Recognition of a small zinc finger protein by an antibody Fv

The target was a small CPxCG-related zinc finger protein from Haloferacaceae: MTTRGGIGETPLDRLRKHYERTRKRCTACGYVDTDGRWTAATTGSEITYEHVCPSCGYADRIVIQT

The starting binder was an antibody Fv, numbered here sequentially along each chain: VH: EVQLLESGPGLVKPSQTLSLTCTVSGGSVLVEGNFWSWIRQHPGKGLEWIGYISGYGVPIYNPSLKSRVAMSVDTSKNQFSLTLSSVTAADTAVYYCARYDIFNPDSGIWGQGTLVTVSS VL: DIQMTQSPSSLSASVGDRVTIACRASQSVSDYLNWYQQKPGKAPKLLIYAADNLASGVPSRFSGSGSGTDFTLTISSVRPEDFATYFCQQDLSHPWTFGQGTKVDIK

The site centred on the target loop from Arg23 to Thr34, with the strand residue Tyr58 alongside. Heavy-chain Phe35 lay across target Thr27 to Gly30, while heavy-chain Tyr52 and Ser54 hydrogen-bonded to the loop's backbone. Light-chain Asp91 paired with target Arg25, and light-chain Tyr32 and Leu92 met target Val32. Nothing was measured in an assay; all structures and effects on binding were computed.

The first variant carried heavy-chain G33T and S54Y. Gly33, in CDR-H1, had only grazed target Thr27, whereas Ser54, in CDR-H2, had hydrogen-bonded to the backbone of target Ala28. The predicted grip on the target loosened greatly, and the starting design remained the current lead. The variant could not be placed reliably. Both mutations enlarged small residues beside the loop, so crowding was a plausible cause.

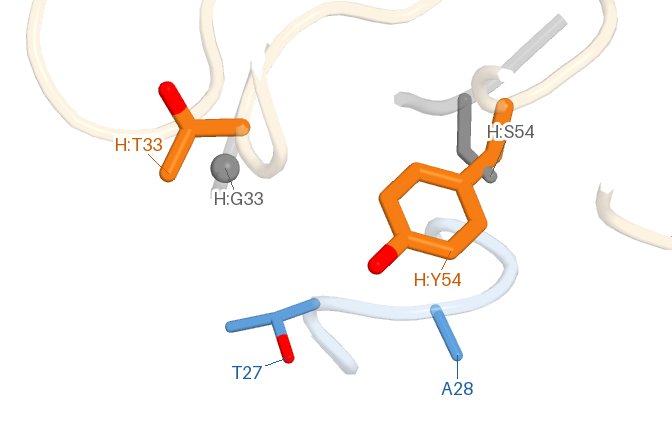
Heavy-chain S54Y and G33T, with old side chains in gray, new ones in orange, and target Thr27 and Ala28 in blue. Only one of the repeated predictions is pictured each time, with dashes for its possible hydrogen bonds; the text follows the consensus of the predictions, so the two can differ.

Heavy-chain I102V was next paired with light-chain D91G. Ile102, in CDR-H3, had rested against target Arg25 and Thr27, and Asp91, in CDR-L3, had held that arginine by a salt bridge and a backbone hydrogen bond. Set against the current lead, the variant's computed binding was far inferior. The pose shifted, Val102 reached only Arg25, and Gly91 kept just the backbone bond. Losing the charge pair probably mattered, although the shorter heavy-chain residue may have contributed.

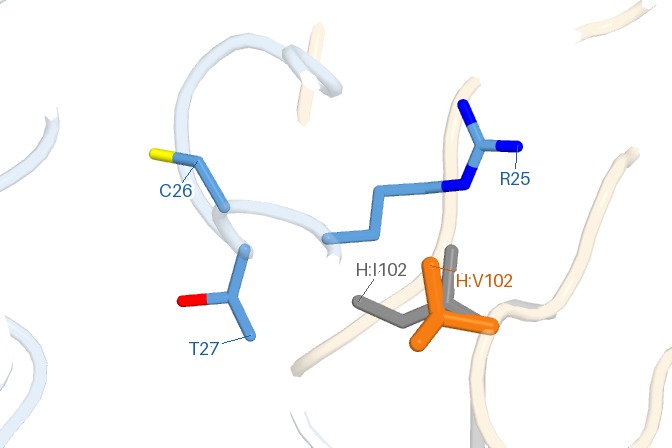
Heavy-chain I102V beside target Arg25, Cys26 and Thr27.

Another variant combined light-chain D91G with heavy-chain I60W, replacing a CDR-H2 isoleucine that had touched target Cys29. In comparison to the current lead, it showed a large loss of predicted affinity. Trp60 found no lasting contact, and Gly91 again retained only its backbone bond to target Arg25. The shared outcome pointed to the missing carboxylate, though D91G was never tested alone.

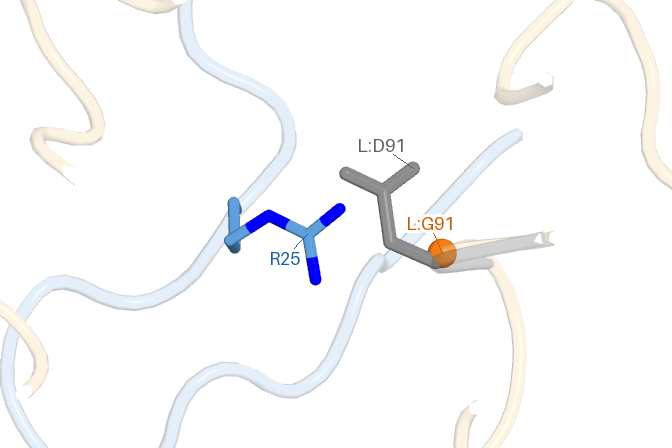
Light-chain D91G beside target Arg25.

Heavy-chain E32P and I102Q followed. Glu32, in CDR-H1, had sat near the like-charged target Asp60, and Ile102 had offered only nonpolar contact to target Arg25 and Thr27. In the model, the pair appeared to boost binding, and this variant became the current lead. Pro32 made no persistent contact, while Gln102 lay against Arg25 and hydrogen-bonded to its backbone. Heavy-chain Phe35 exchanged contact with target Cys29 for Arg25, and heavy-chain Val58 reached target Ala28. Relief of repulsion, the new hydrogen bond, or both could explain the gain.

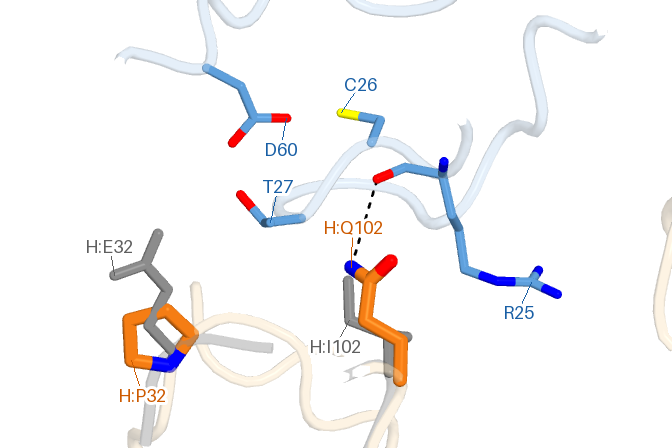
Heavy-chain I102Q and E32P with target Arg25, Cys26, Thr27 and Asp60.

Onto this background came heavy-chain G33H and I60V, at positions that only brushed target Thr27 and Cys29, respectively. The modelled grip loosened. His33 formed no stable contact, Val60 remained marginal, and heavy-chain Phe103 lost touch with target Thr27. The contacts at the mutated sites explained little, though the larger residue at position 33 may have disturbed nearby packing.

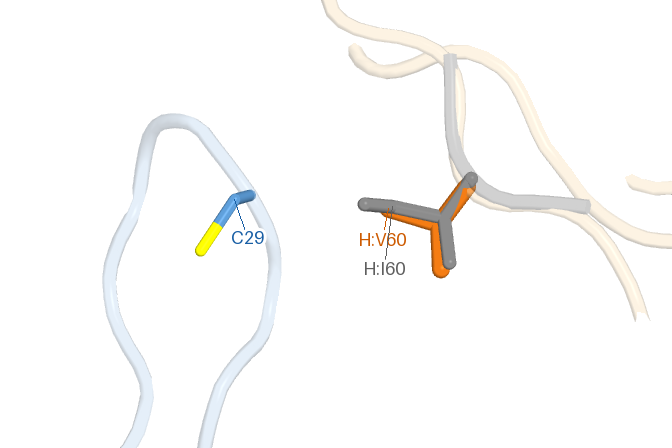
Heavy-chain I60V beside target Cys29.

Heavy-chain S54R and Y56F both altered CDR-H2. Ser54 had bonded to the backbone of target Ala28, while Tyr56 had leaned on target Thr27, Ala28 and Tyr58, hydrogen-bonding to the last. Against the current lead, predicted binding proved far inferior, and no dependable arrangement of the complex emerged. Arginine may have been too long for the serine's place, and phenylalanine lacked the hydroxyl for a hydrogen bond, but their effects could not be separated.

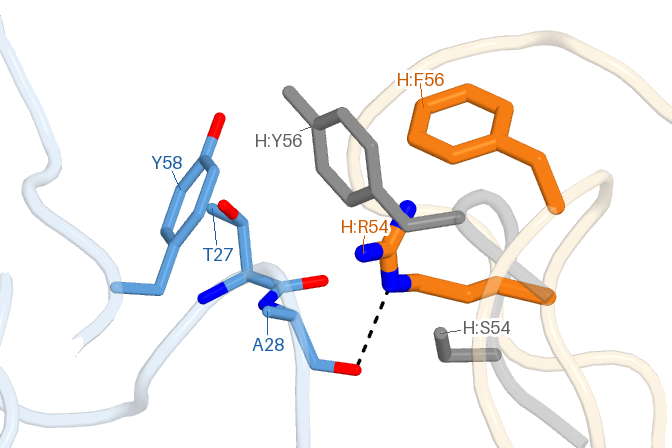
Heavy-chain S54R and Y56F with target Thr27, Ala28 and Tyr58.

The next variant carried light-chain Y32R and H94K. Tyr32, in CDR-L1, had covered target Val32, and His94, in CDR-L3, had skimmed target Cys29, Gly30 and Tyr31. Relative to the current lead, computed affinity fell steeply, and the binding geometry was too uncertain to assign contacts. Added positive charge probably suited a site built around target Arg25 poorly, and an aromatic surface had also been removed.

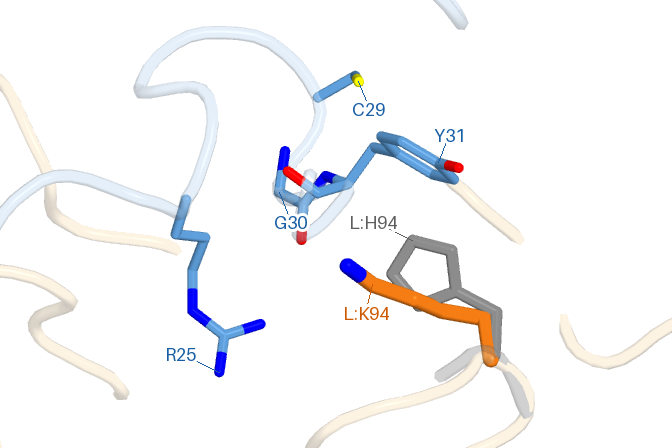
Light-chain H94K, laid onto the earlier design's pose, with target Arg25, Cys29, Gly30 and Tyr31.

Heavy-chain V58I was then joined with light-chain Y32G. Val58, in CDR-H2, had contacted target Ala28 and Cys29, and the tyrosine had contacted target Val32. By the prediction, these mutations appeared to compromise binding. Ile58 kept the valine's partners, and heavy-chain Gly33 gained a hydrogen bond with target Thr27, backbone to backbone, but light-chain Gly32 no longer engaged the target. Loss of the tyrosine ring seemed the likelier cause.

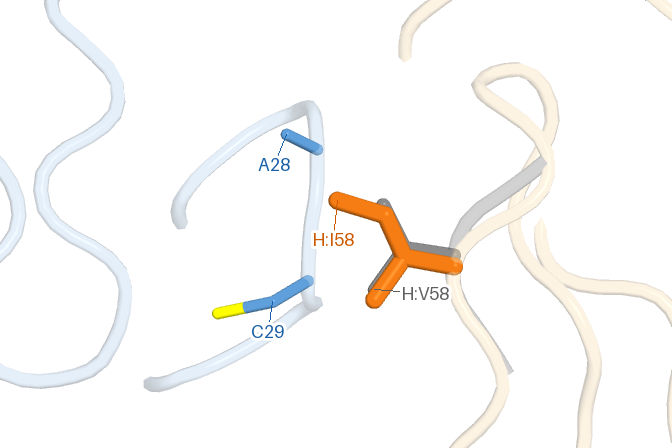
Heavy-chain V58I beside target Ala28 and Cys29.

Heavy-chain Y100F and F103G changed two aromatic residues of CDR-H3. Tyr100 had lain against target Arg25, and Phe103 against target Arg23 and Thr27. The variant's predicted hold on the target weakened. Neither new residue maintained contact, although light-chain Tyr32 now reached Arg25. Aromatic rings make good partners for arginine, so removing Phe103 was a likely cost, and the Tyr100 hydroxyl may also have mattered.

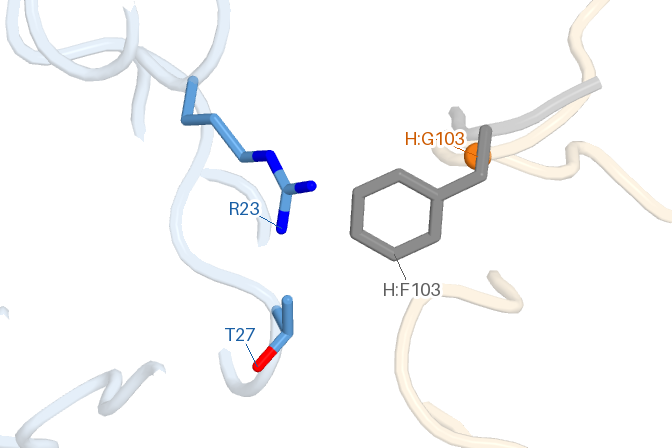
Heavy-chain F103G beside target Arg23 and Thr27.

Heavy-chain F35Y came with light-chain Y32N. Phe35, in CDR-H1, had spanned target Arg25, Thr27 and Gly30, while Tyr32 had met target Val32. When the variant was set against the current lead, its modelled binding was much poorer, and its position on the target was unresolved. An extra hydroxyl may have been hard to accommodate against the loop, but the smaller, polar asparagine could also have been responsible.

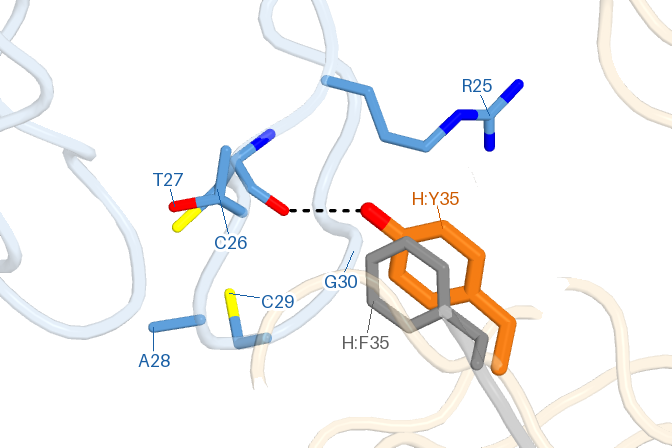
Heavy-chain F35Y with the target segment from Arg25 to Gly30.

Heavy-chain F35Q and Y52A replaced that same phenylalanine and a CDR-H2 tyrosine that had touched target Cys29 and bonded to its backbone. Compared with the current lead, this binder showed a large drop in expected affinity. Gln35 contacted target Cys29 and Gly30 but not Arg25 or Thr27, Ala52 fell out of contact, and heavy-chain Tyr56 lost its hydrogen bond to target Tyr58. New packing by heavy-chain Ser54 and Ile60 and light-chain His94 apparently could not make up for the lost rings and bonds.

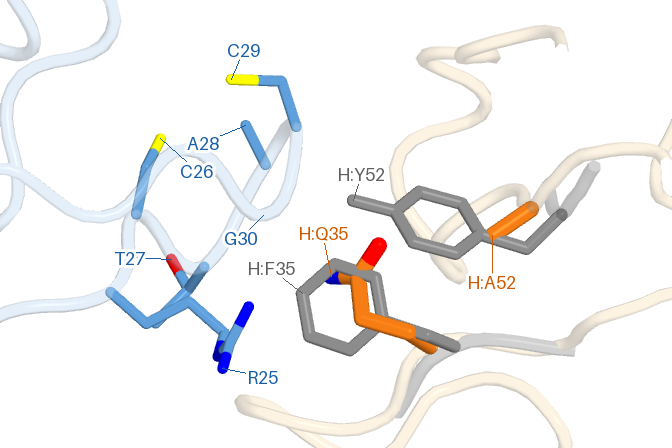
Heavy-chain F35Q and Y52A with the target segment from Arg25 to Gly30.

Heavy-chain F35Q was also combined with heavy-chain Q102L. Both original residues had touched target Arg25, with Gln102 also bonding to its backbone. In the calculation, the pair appeared to impair binding severely, leaving no trustworthy picture of the contacts. A leucine side chain could not supply the glutamine's hydrogen bond, but removal of the Phe35 ring might have been enough on its own.

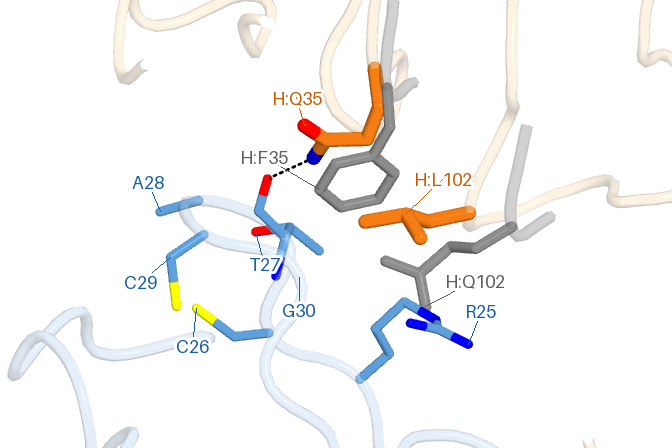
Heavy-chain F35Q and Q102L with the target segment from Arg25 to Gly30.

A further variant introduced heavy-chain Y56H and D106E. Tyr56 had touched target Thr27 and Ala28 and bonded to target Tyr58, whereas Asp106, in CDR-H3, had no regular partner on the target. The predicted grip tightened, and this variant became the current lead. His56 preserved the tyrosine's packing partners but hydrogen-bonded to Thr27 instead, and heavy-chain Ile60 settled against target Cys29. The smaller polar ring plausibly fitted the loop better. Glu106 stayed out of steady contact, although an indirect contribution could not be excluded.

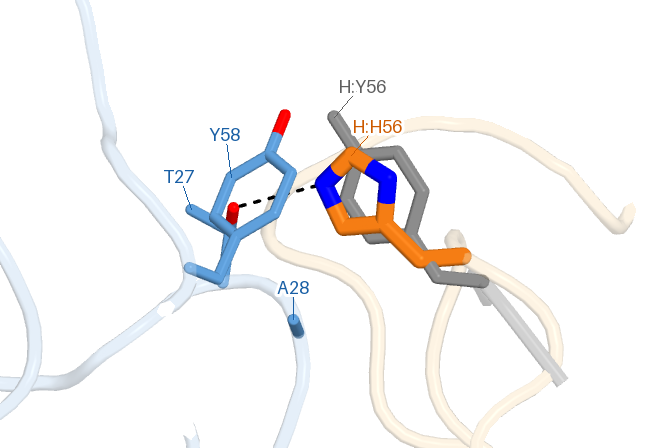
Heavy-chain Y56H with target Thr27, Ala28 and Tyr58.

Heavy-chain F35L and F103L were made on that design. Phe35 had covered target Arg25, Thr27 and Gly30, and Phe103 had bridged target Arg23 and Thr27. Computed binding was far inferior to that of the current lead. Leu35 only grazed Arg25 and Gly30, and Leu103 kept Arg23 alone. Heavy-chain Tyr100 gained a hydrogen bond to Arg25, while heavy-chain Gln102 moved its bond from the backbone of Arg25 to that of target Cys26. Neither leucine reached Thr27, suggesting that hydrophobicity alone could not replace a broad, flat ring.

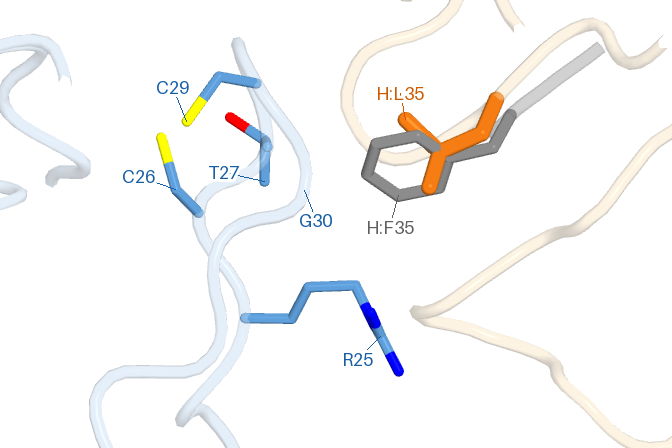
Heavy-chain F35L with target Arg25, Thr27, Cys29 and Gly30.

Heavy-chain I60V was paired with heavy-chain S107T. Ile60 had rested on target Cys29, and Ser107, in CDR-H3, had made no sustained contact. The variant showed essentially no change in predicted affinity, and the current lead was kept. Val60 still met Cys29, and Thr107 remained uninvolved. This apparent tolerance of valine suggested that G33H had been the more costly mutation in the earlier I60V variant, although the backgrounds differed.

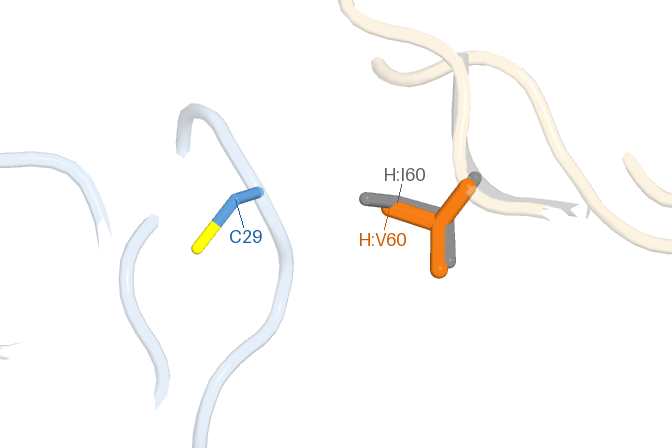
Heavy-chain I60V next to target Cys29.

The best design overall carried heavy-chain E32P, Y56H, I102Q and D106E with an unchanged light chain, and was predicted to bind better than the start through a confidently modelled interface: VH: EVQLLESGPGLVKPSQTLSLTCTVSGGSVLVPGNFWSWIRQHPGKGLEWIGYISGHGVPIYNPSLKSRVAMSVDTSKNQFSLTLSSVTAADTAVYYCARYDQFNPESGIWGQGTLVTVSS VL: DIQMTQSPSSLSASVGDRVTIACRASQSVSDYLNWYQQKPGKAPKLLIYAADNLASGVPSRFSGSGSGTDFTLTISSVRPEDFATYFCQQDLSHPWTFGQGTKVDIK

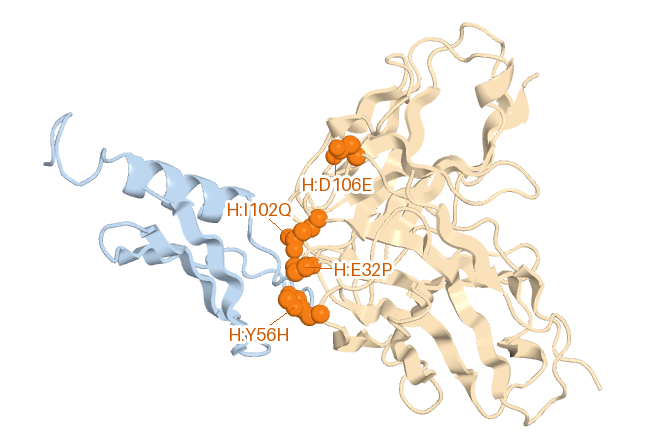
The whole final complex, with the target in pale blue, the binder in pale orange, and side chains that differ from the start as orange spheres.

The predictions favored a binder that surrounded target Arg25 with a carboxylate at light-chain 91, aromatic rings at heavy-chain 35 and 100, and a glutamine at heavy-chain 102 that reached its backbone. Along target Thr27 to Cys29, they favored hydrogen bonds from heavy-chain Tyr52, a small Ser54 and a compact His56, backed by modest aliphatic side chains at heavy-chain 58 and 60. At the edges, heavy-chain Phe103 covered target Arg23 and Thr27, and light-chain Tyr32 and Leu92 covered target Val32.

Because mutations came in pairs, each preference remained an inference. Taken together, the predictions argued against removing the salt bridge, replacing heavy-chain Phe35, stripping out the other contacting rings, enlarging heavy-chain 33 or 54, adding positive charge at light-chain 32 and 94, or leaving an acidic residue near target Asp60.